Interviewer: A phenylalanine in a loop stands out at this site on the target, a DUF985 domain-containing protein from Pseudomonadota.

The target sequence is: MGGHDGTARALIETLGLAPHPEGGWYRESWRADASPGERAGGTAIYFLLEAHQRSHWHRVDADEHWFWHGGAPLSLSIAAEHGPVQDRVLGGDILAGQRPQWLVPAHHWQAARPMGGWTLASCVVVPGFEFSGFALAPDGWSPGG

The starting 63-residue minibinder is: QSLTEEIKEAMEYIMELMMKYMQKKADAEDDDDDDEDGEEAETVLRILKKMYQALQELLRAAQ

How do they meet?

Designer: Every structure and binding outcome here is computed rather than measured. That phenylalanine is the target's F131. The binder's first helix lies against it, the target's P21 and nearby strand residues. The second helix runs along the target's F134 to A137, where a strand gives way to a loop.

Interviewer: With the starting design as the current lead, is M15K+R60I expected to keep, gain or lose binding?

Designer: It is likely to lose binding. The binder's M15, on the first helix, rests against the target's P21, F131 and F134. R60, on the second, sits near the like charge of the target's R59. Placing lysine among nonpolar rings may cost more than removing that repulsion saves, but the mutant has no reliable pose to confirm it.

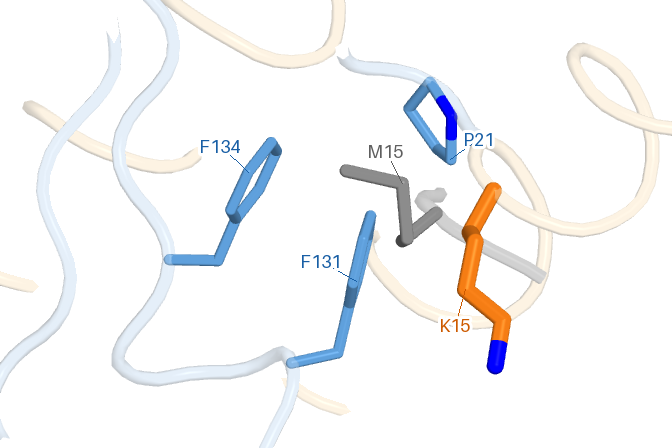
M15K is shown with the target's P21, F131 and F134, with the old side chain gray, the new one orange and target residues blue. The close-ups each come from a single predicted structure, whose polar contacts are dashed; only those that persist from model to model count as bonds in the text.

Interviewer: Is K8E+D30N+Y52V+R60F predicted to bind more strongly?

Designer: No, it appears weaker, and its placement is uncertain. In the current lead, K8 touches the target's S132, D30 pairs with its R9, and Y52 lies against F134 while hydrogen-bonding to the F131 and F134 backbone. Valine lacks both ring and hydroxyl, though any of the four mutations could contribute.

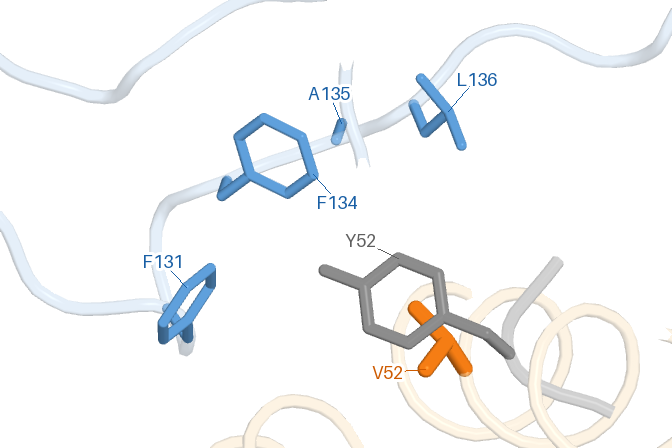
Y52V is shown with the target's F131, F134, A135 and L136.

Interviewer: If I drop M22K+Q53I, do I miss a better binder?

Designer: No, predicted binding declines. The binder's M22 covers the target's P19, H20 and P21, and Q53 hydrogen-bonds to the target's A137 backbone. No dependable pose emerges, but lysine brings charge to a proline-rich patch and isoleucine's side chain cannot hydrogen-bond, so either may hurt.

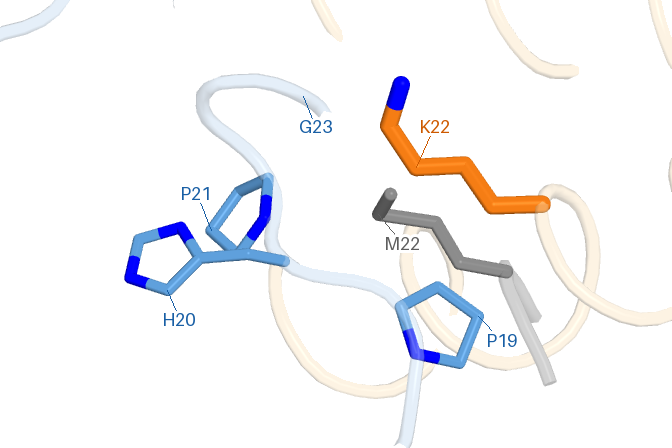
M22K is shown with the target's P19, H20, P21 and G23.

Interviewer: Is predicted binding lower or higher after M11Y+Q56L?

Designer: Lower. The binder's M11 only grazes the target's F134, whereas Q56 rests on its A135 and hydrogen-bonds to the L136 backbone. Leucine gives up that polar group, and tyrosine adds bulk. Without a settled pose, their effects remain conjecture.

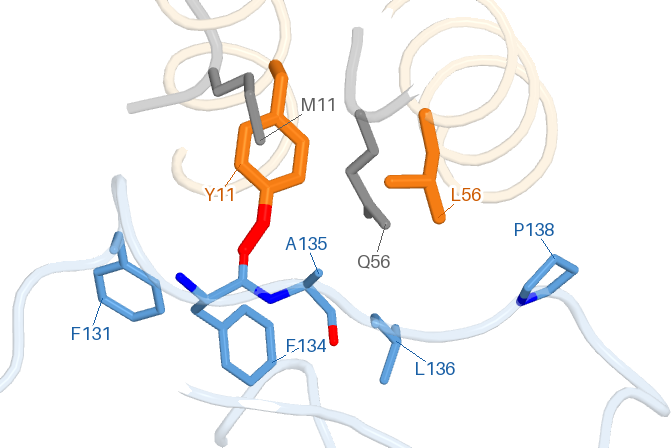
M11Y+Q56L is shown with the target's F131, F134, A135 and L136.

Interviewer: Is M19F+Q23R+Q56N+R60I predicted to be the better binder?

Designer: No, it is predicted worse, with no clear placement. The binder's M19 fits against the target's P21 and F131, while Q23 skims its A18 and P19. A rigid phenylalanine might crowd that patch, and the shorter N56 might miss the target's backbone, but neither is isolated.

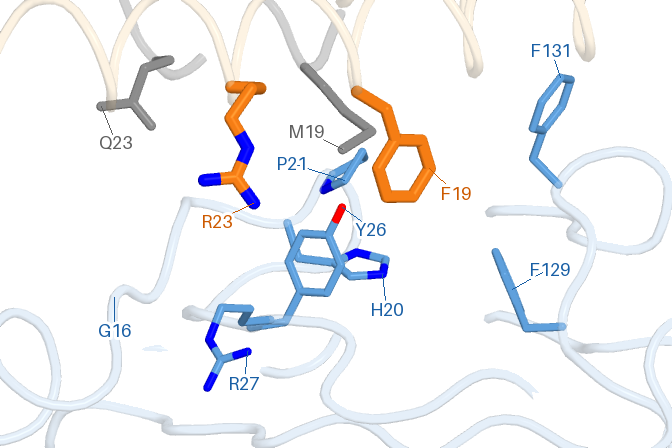
M19F+Q23R is shown with the target's H20, P21, Y26 and F131.

Interviewer: Should Q56E alone keep, gain or lose binding?

Designer: It is expected to lose binding. Glutamate has nearly glutamine's shape, but is charged and cannot donate a hydrogen bond. The new contacts are unresolved, though the loss suggests that the target's L136 backbone needs a donor.

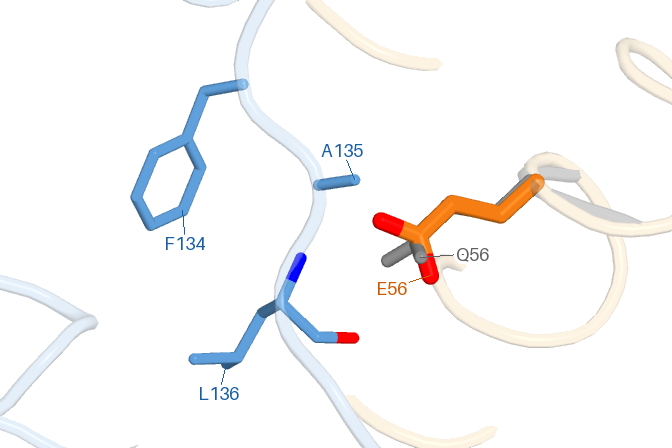
Q56E is laid onto the earlier design's pose beside the target's F134, A135 and L136.

Interviewer: Is E12N+Q56E predicted to bind more strongly?

Designer: No, it appears to bind more weakly. The binder's E12 only brushes the target's S132 here, and the mutant cannot be placed reliably. Since Q56E is unfavorable alone, this says little about E12N.

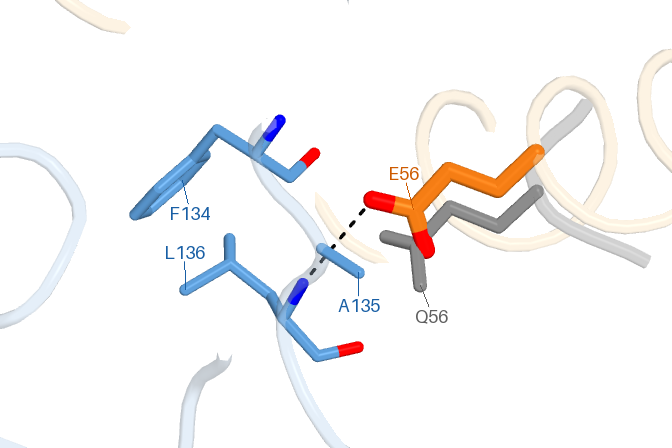
Q56E is shown with the target's F134, A135 and L136.

Interviewer: Would skipping Q23V+A26I+D31A+Q56N mean missing a better binder?

Designer: No, modelled binding falls. The binder's A26 sits against the target's W25, Q23 is marginal, and D31, in the loop, has no lasting contact. Shortening Q56 may again break its backbone bond, but the pose is too uncertain to assign blame.

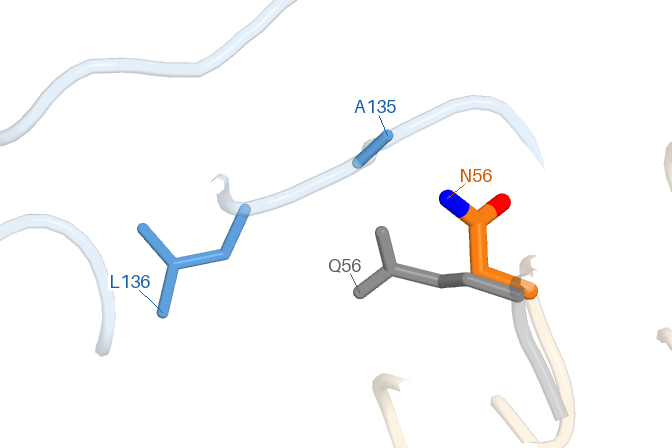
Q56N is shown with the target's A135 and L136.

Interviewer: Does M15W+Q56M make computed binding lower or higher?

Designer: Lower. Tryptophan may be too large for the space M15 occupies among the target's P21, F131 and F134, and methionine cannot replace Q56's amide. Both are inferences, as no trustworthy pose emerges.

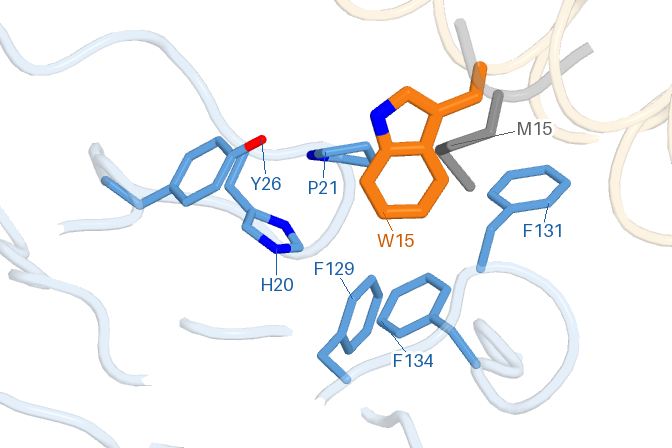
M15W is shown with the target's P21, Y26, F131 and F134.

Interviewer: Is M15A+A26V+K49R+Y52F predicted to be the better binder?

Designer: Yes, it is predicted better and becomes the current lead. Of methionine's partners on the target, A15 keeps only F131. V26 stays on the target's W25, and R49 trades a salt bridge with its D139 for packing against L136. F52 keeps the target's F134 but loses tyrosine's backbone bonds.

Elsewhere, the binder's E12 now lies against F131 and hydrogen-bonds to its backbone, and M18 reaches the target's P21. The small alanine may let the first helix settle differently, although no single mutation can take the credit.

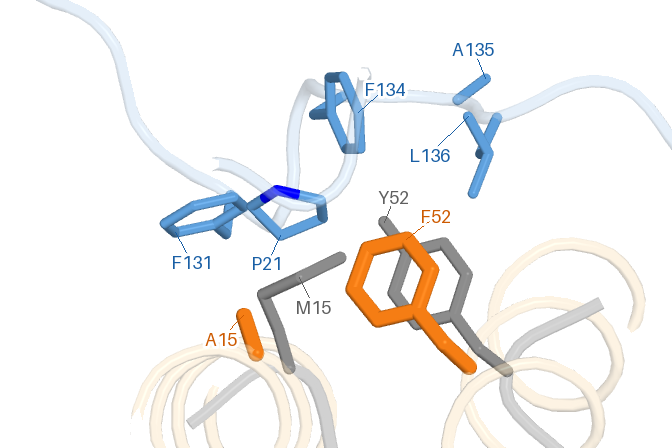
Y52F+M15A is shown with the target's P21, F131, F134 and L136.

Interviewer: From there, is V26F+D30Q+Q53R+L59Q expected to keep, gain or lose binding?

Designer: It is likely to lose binding. The binder's D30 and L59 hardly reach the target, while V26 meets its W25 and Q53 bonds to its A137 backbone. Larger residues at those last two positions may fit poorly, but their contacts cannot be resolved.

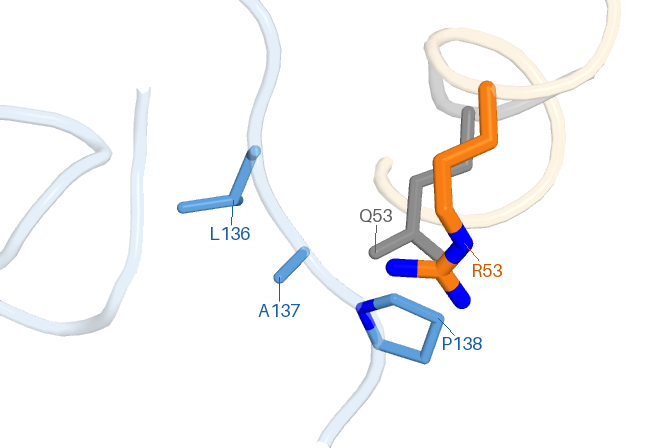
Q53R is shown with the target's L136, A137 and P138.

Interviewer: Is D35E predicted to bind more strongly?

Designer: No, it appears comparable and is not carried forward. Neither acid at this second-helix position makes lasting contact with the target. The binder's R49 gains a salt bridge with the target's D139, without evident benefit.

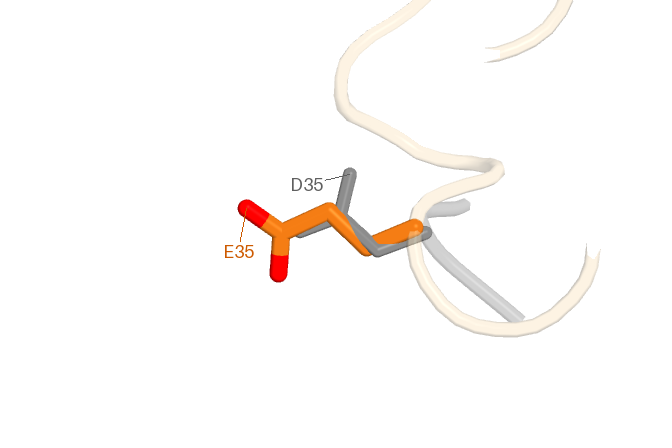
D35E is shown with no target residue close enough to draw.

Interviewer: Suppose I leave out Q23M+L45I+F52Y+Q53L. Do I miss a better binder?

Designer: No, predicted binding drops sharply, and no convincing pose remains. The binder's Q23 and L45 make little or no contact, but Q53L removes the group that bonds to the target's A137 backbone. F52Y restores a hydroxyl beside the target's F134, which the starting design accommodates but the current lead might not. The effects cannot be separated.

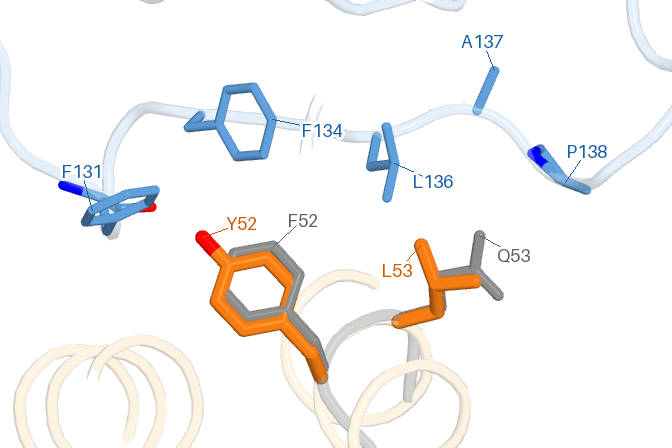
F52Y+Q53L is laid onto the earlier design's pose beside the target's F131, F134, L136 and A137.

Interviewer: Is predicted binding lower or higher after E12N+Q23V?

Designer: Lower. The binder's E12 lies against the target's F131 and hydrogen-bonds to the F131 and S132 backbone, whereas the shorter N12 only grazes them. Position 23 stays marginal as valine, so the lost reach at 12 is the likelier cause.

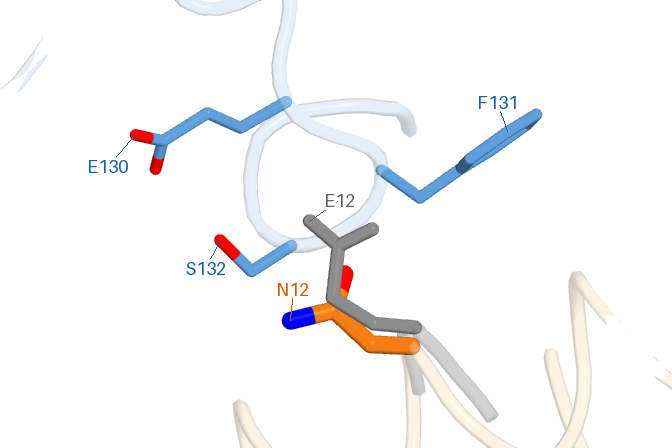
E12N is shown with the target's E130, F131 and S132.

Interviewer: Is Q56E predicted to give a better binder in this background?

Designer: No, it is predicted far worse. The binder's Q56 still rests on the target's A135 and bonds to the L136 backbone, while the mutant has no reliable placement. A loss in both backgrounds strengthens the case for a neutral amide here.

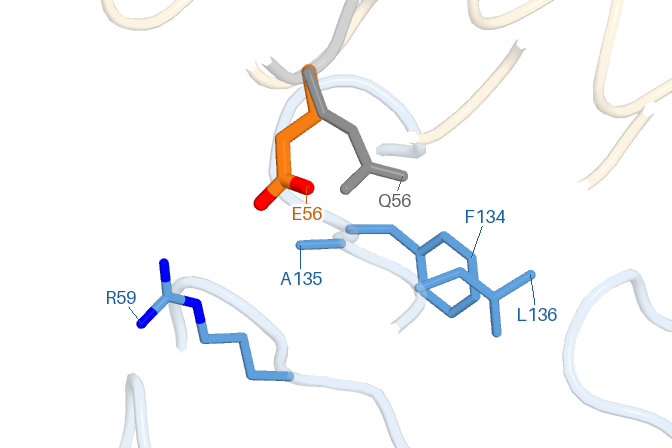
Q56E is shown with the target's R59, F134, A135 and L136.

Interviewer: Should R60E keep, gain or lose binding?

Designer: It is expected to gain binding, and becomes the current lead. The binder's R60 sits near the target's R59, positive against positive. E60 makes no persistent contact in this mutant, so relief of repulsion is the likely reason. The earlier R60I and R60F also remove that charge, but their accompanying mutations may mask any benefit.

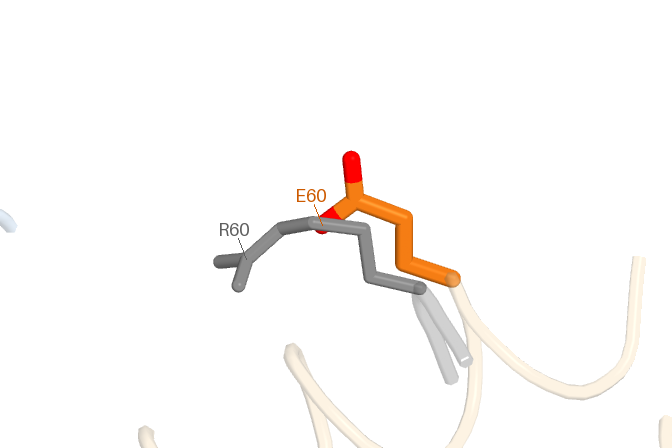
R60E is shown with no target residue close enough to draw.

Interviewer: Is M22K alone predicted to bind more strongly?

Designer: No, it appears weaker. The binder's M22 lies across the target's P19, H20 and P21. Lysine keeps the packing with P19 and instead hydrogen-bonds to the H20 and P21 backbone. Those bonds apparently fail to repay the lost nonpolar contact and the cost of drawing a charge out of water.

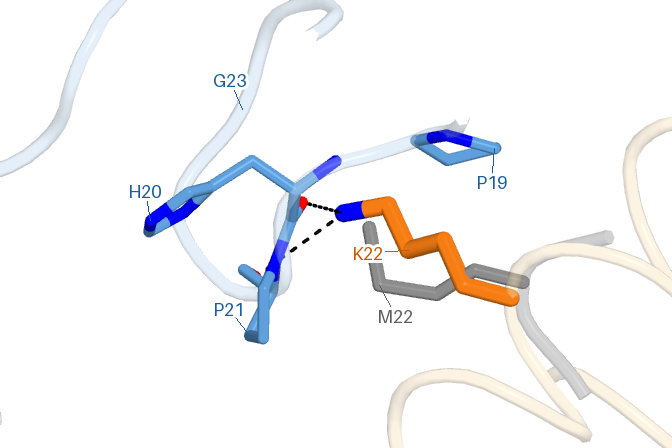
M22K is shown with the target's P19, H20, P21 and G23.

Interviewer: Would dropping M19I+L59K mean missing a better binder?

Designer: Yes, predicted binding improves greatly, making it the current lead. The binder's I19 keeps methionine's partners, the target's P21, Y26 and F131, with a stiffer, branched side chain. On the second helix, K59 hydrogen-bonds to the backbone of the target's S132, which leucine only brushes. The binder's E12 also gains packing and a further hydrogen bond with S132, despite nearing the target's negative E130. A closer hold on this loop may explain the gain, though neither mutation is isolated.

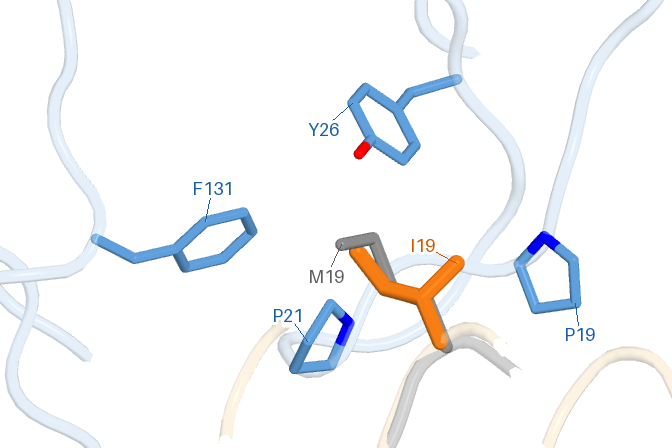
M19I is shown with the target's P19, P21, Y26 and F131.

Interviewer: Is computed binding lower or higher after E12S+M18P+M22S+F52D?

Designer: Much lower, with no dependable pose. Serines are probably too short to replace the binder's E12 at the target's F131 and S132, or M22 across its P19 to P21. Proline may distort the first helix where M18 meets P21, and aspartate puts a charge where F52 meets the target's F134. Any of these could contribute.

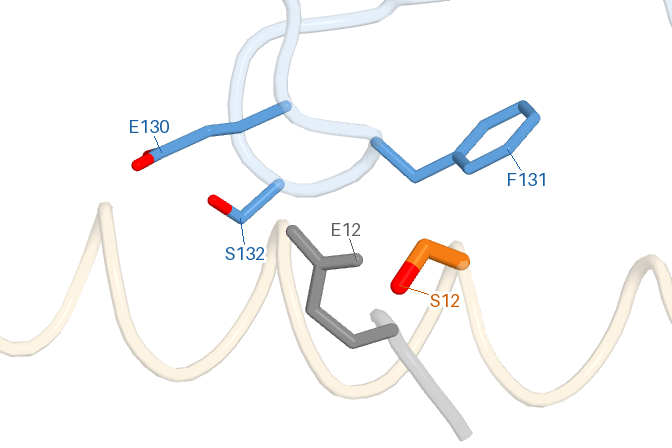
E12S is laid onto the earlier design's pose beside the target's E130, F131 and S132.

Interviewer: Which design comes out best overall?

Designer: The one carrying M15A+M19I+A26V+K49R+Y52F+L59K+R60E. It is predicted to bind far better than the start, with a confidently modelled interface in which E60 now forms a salt bridge with the target's R59.

Its sequence is: QSLTEEIKEAMEYIAELMIKYMQKKVDAEDDDDDDEDGEEAETVLRILRKMFQALQELKEAAQ

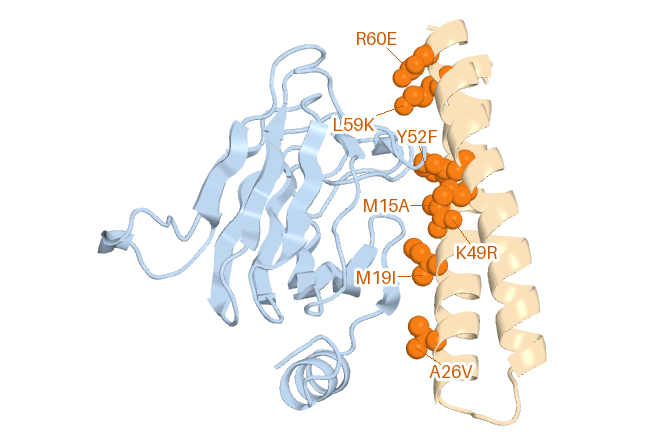
The final complex shows the target in pale blue and the binder in pale orange, with side chains that differ from the start as orange spheres.

Interviewer: What does this target want from a binder?

Designer: The predictions favor nonpolar packing on the target's rings, bordered by hydrogen bonds to its backbone. On the binder's first helix, that means a small A15 against the target's F131, then M18, I19 and M22 around its P21, and V26 on its W25. The binder's E12 supplies a polar group long enough to reach the F131 and S132 backbone.

On the second helix, they favor aromatic F52 against the target's F134, the amides of Q53 and Q56 along its L136 and A137 backbone, K59 reaching its S132, and acidic E60 facing its R59.

Single mutations argue most directly against glutamate at binder position 56, lysine at 22 and arginine at 60. Combined mutations suggest, less firmly, avoiding bulk or charge at 15, shorter side chains at 12, proline at 18, and loss of the ring at 52 or the amide at 53.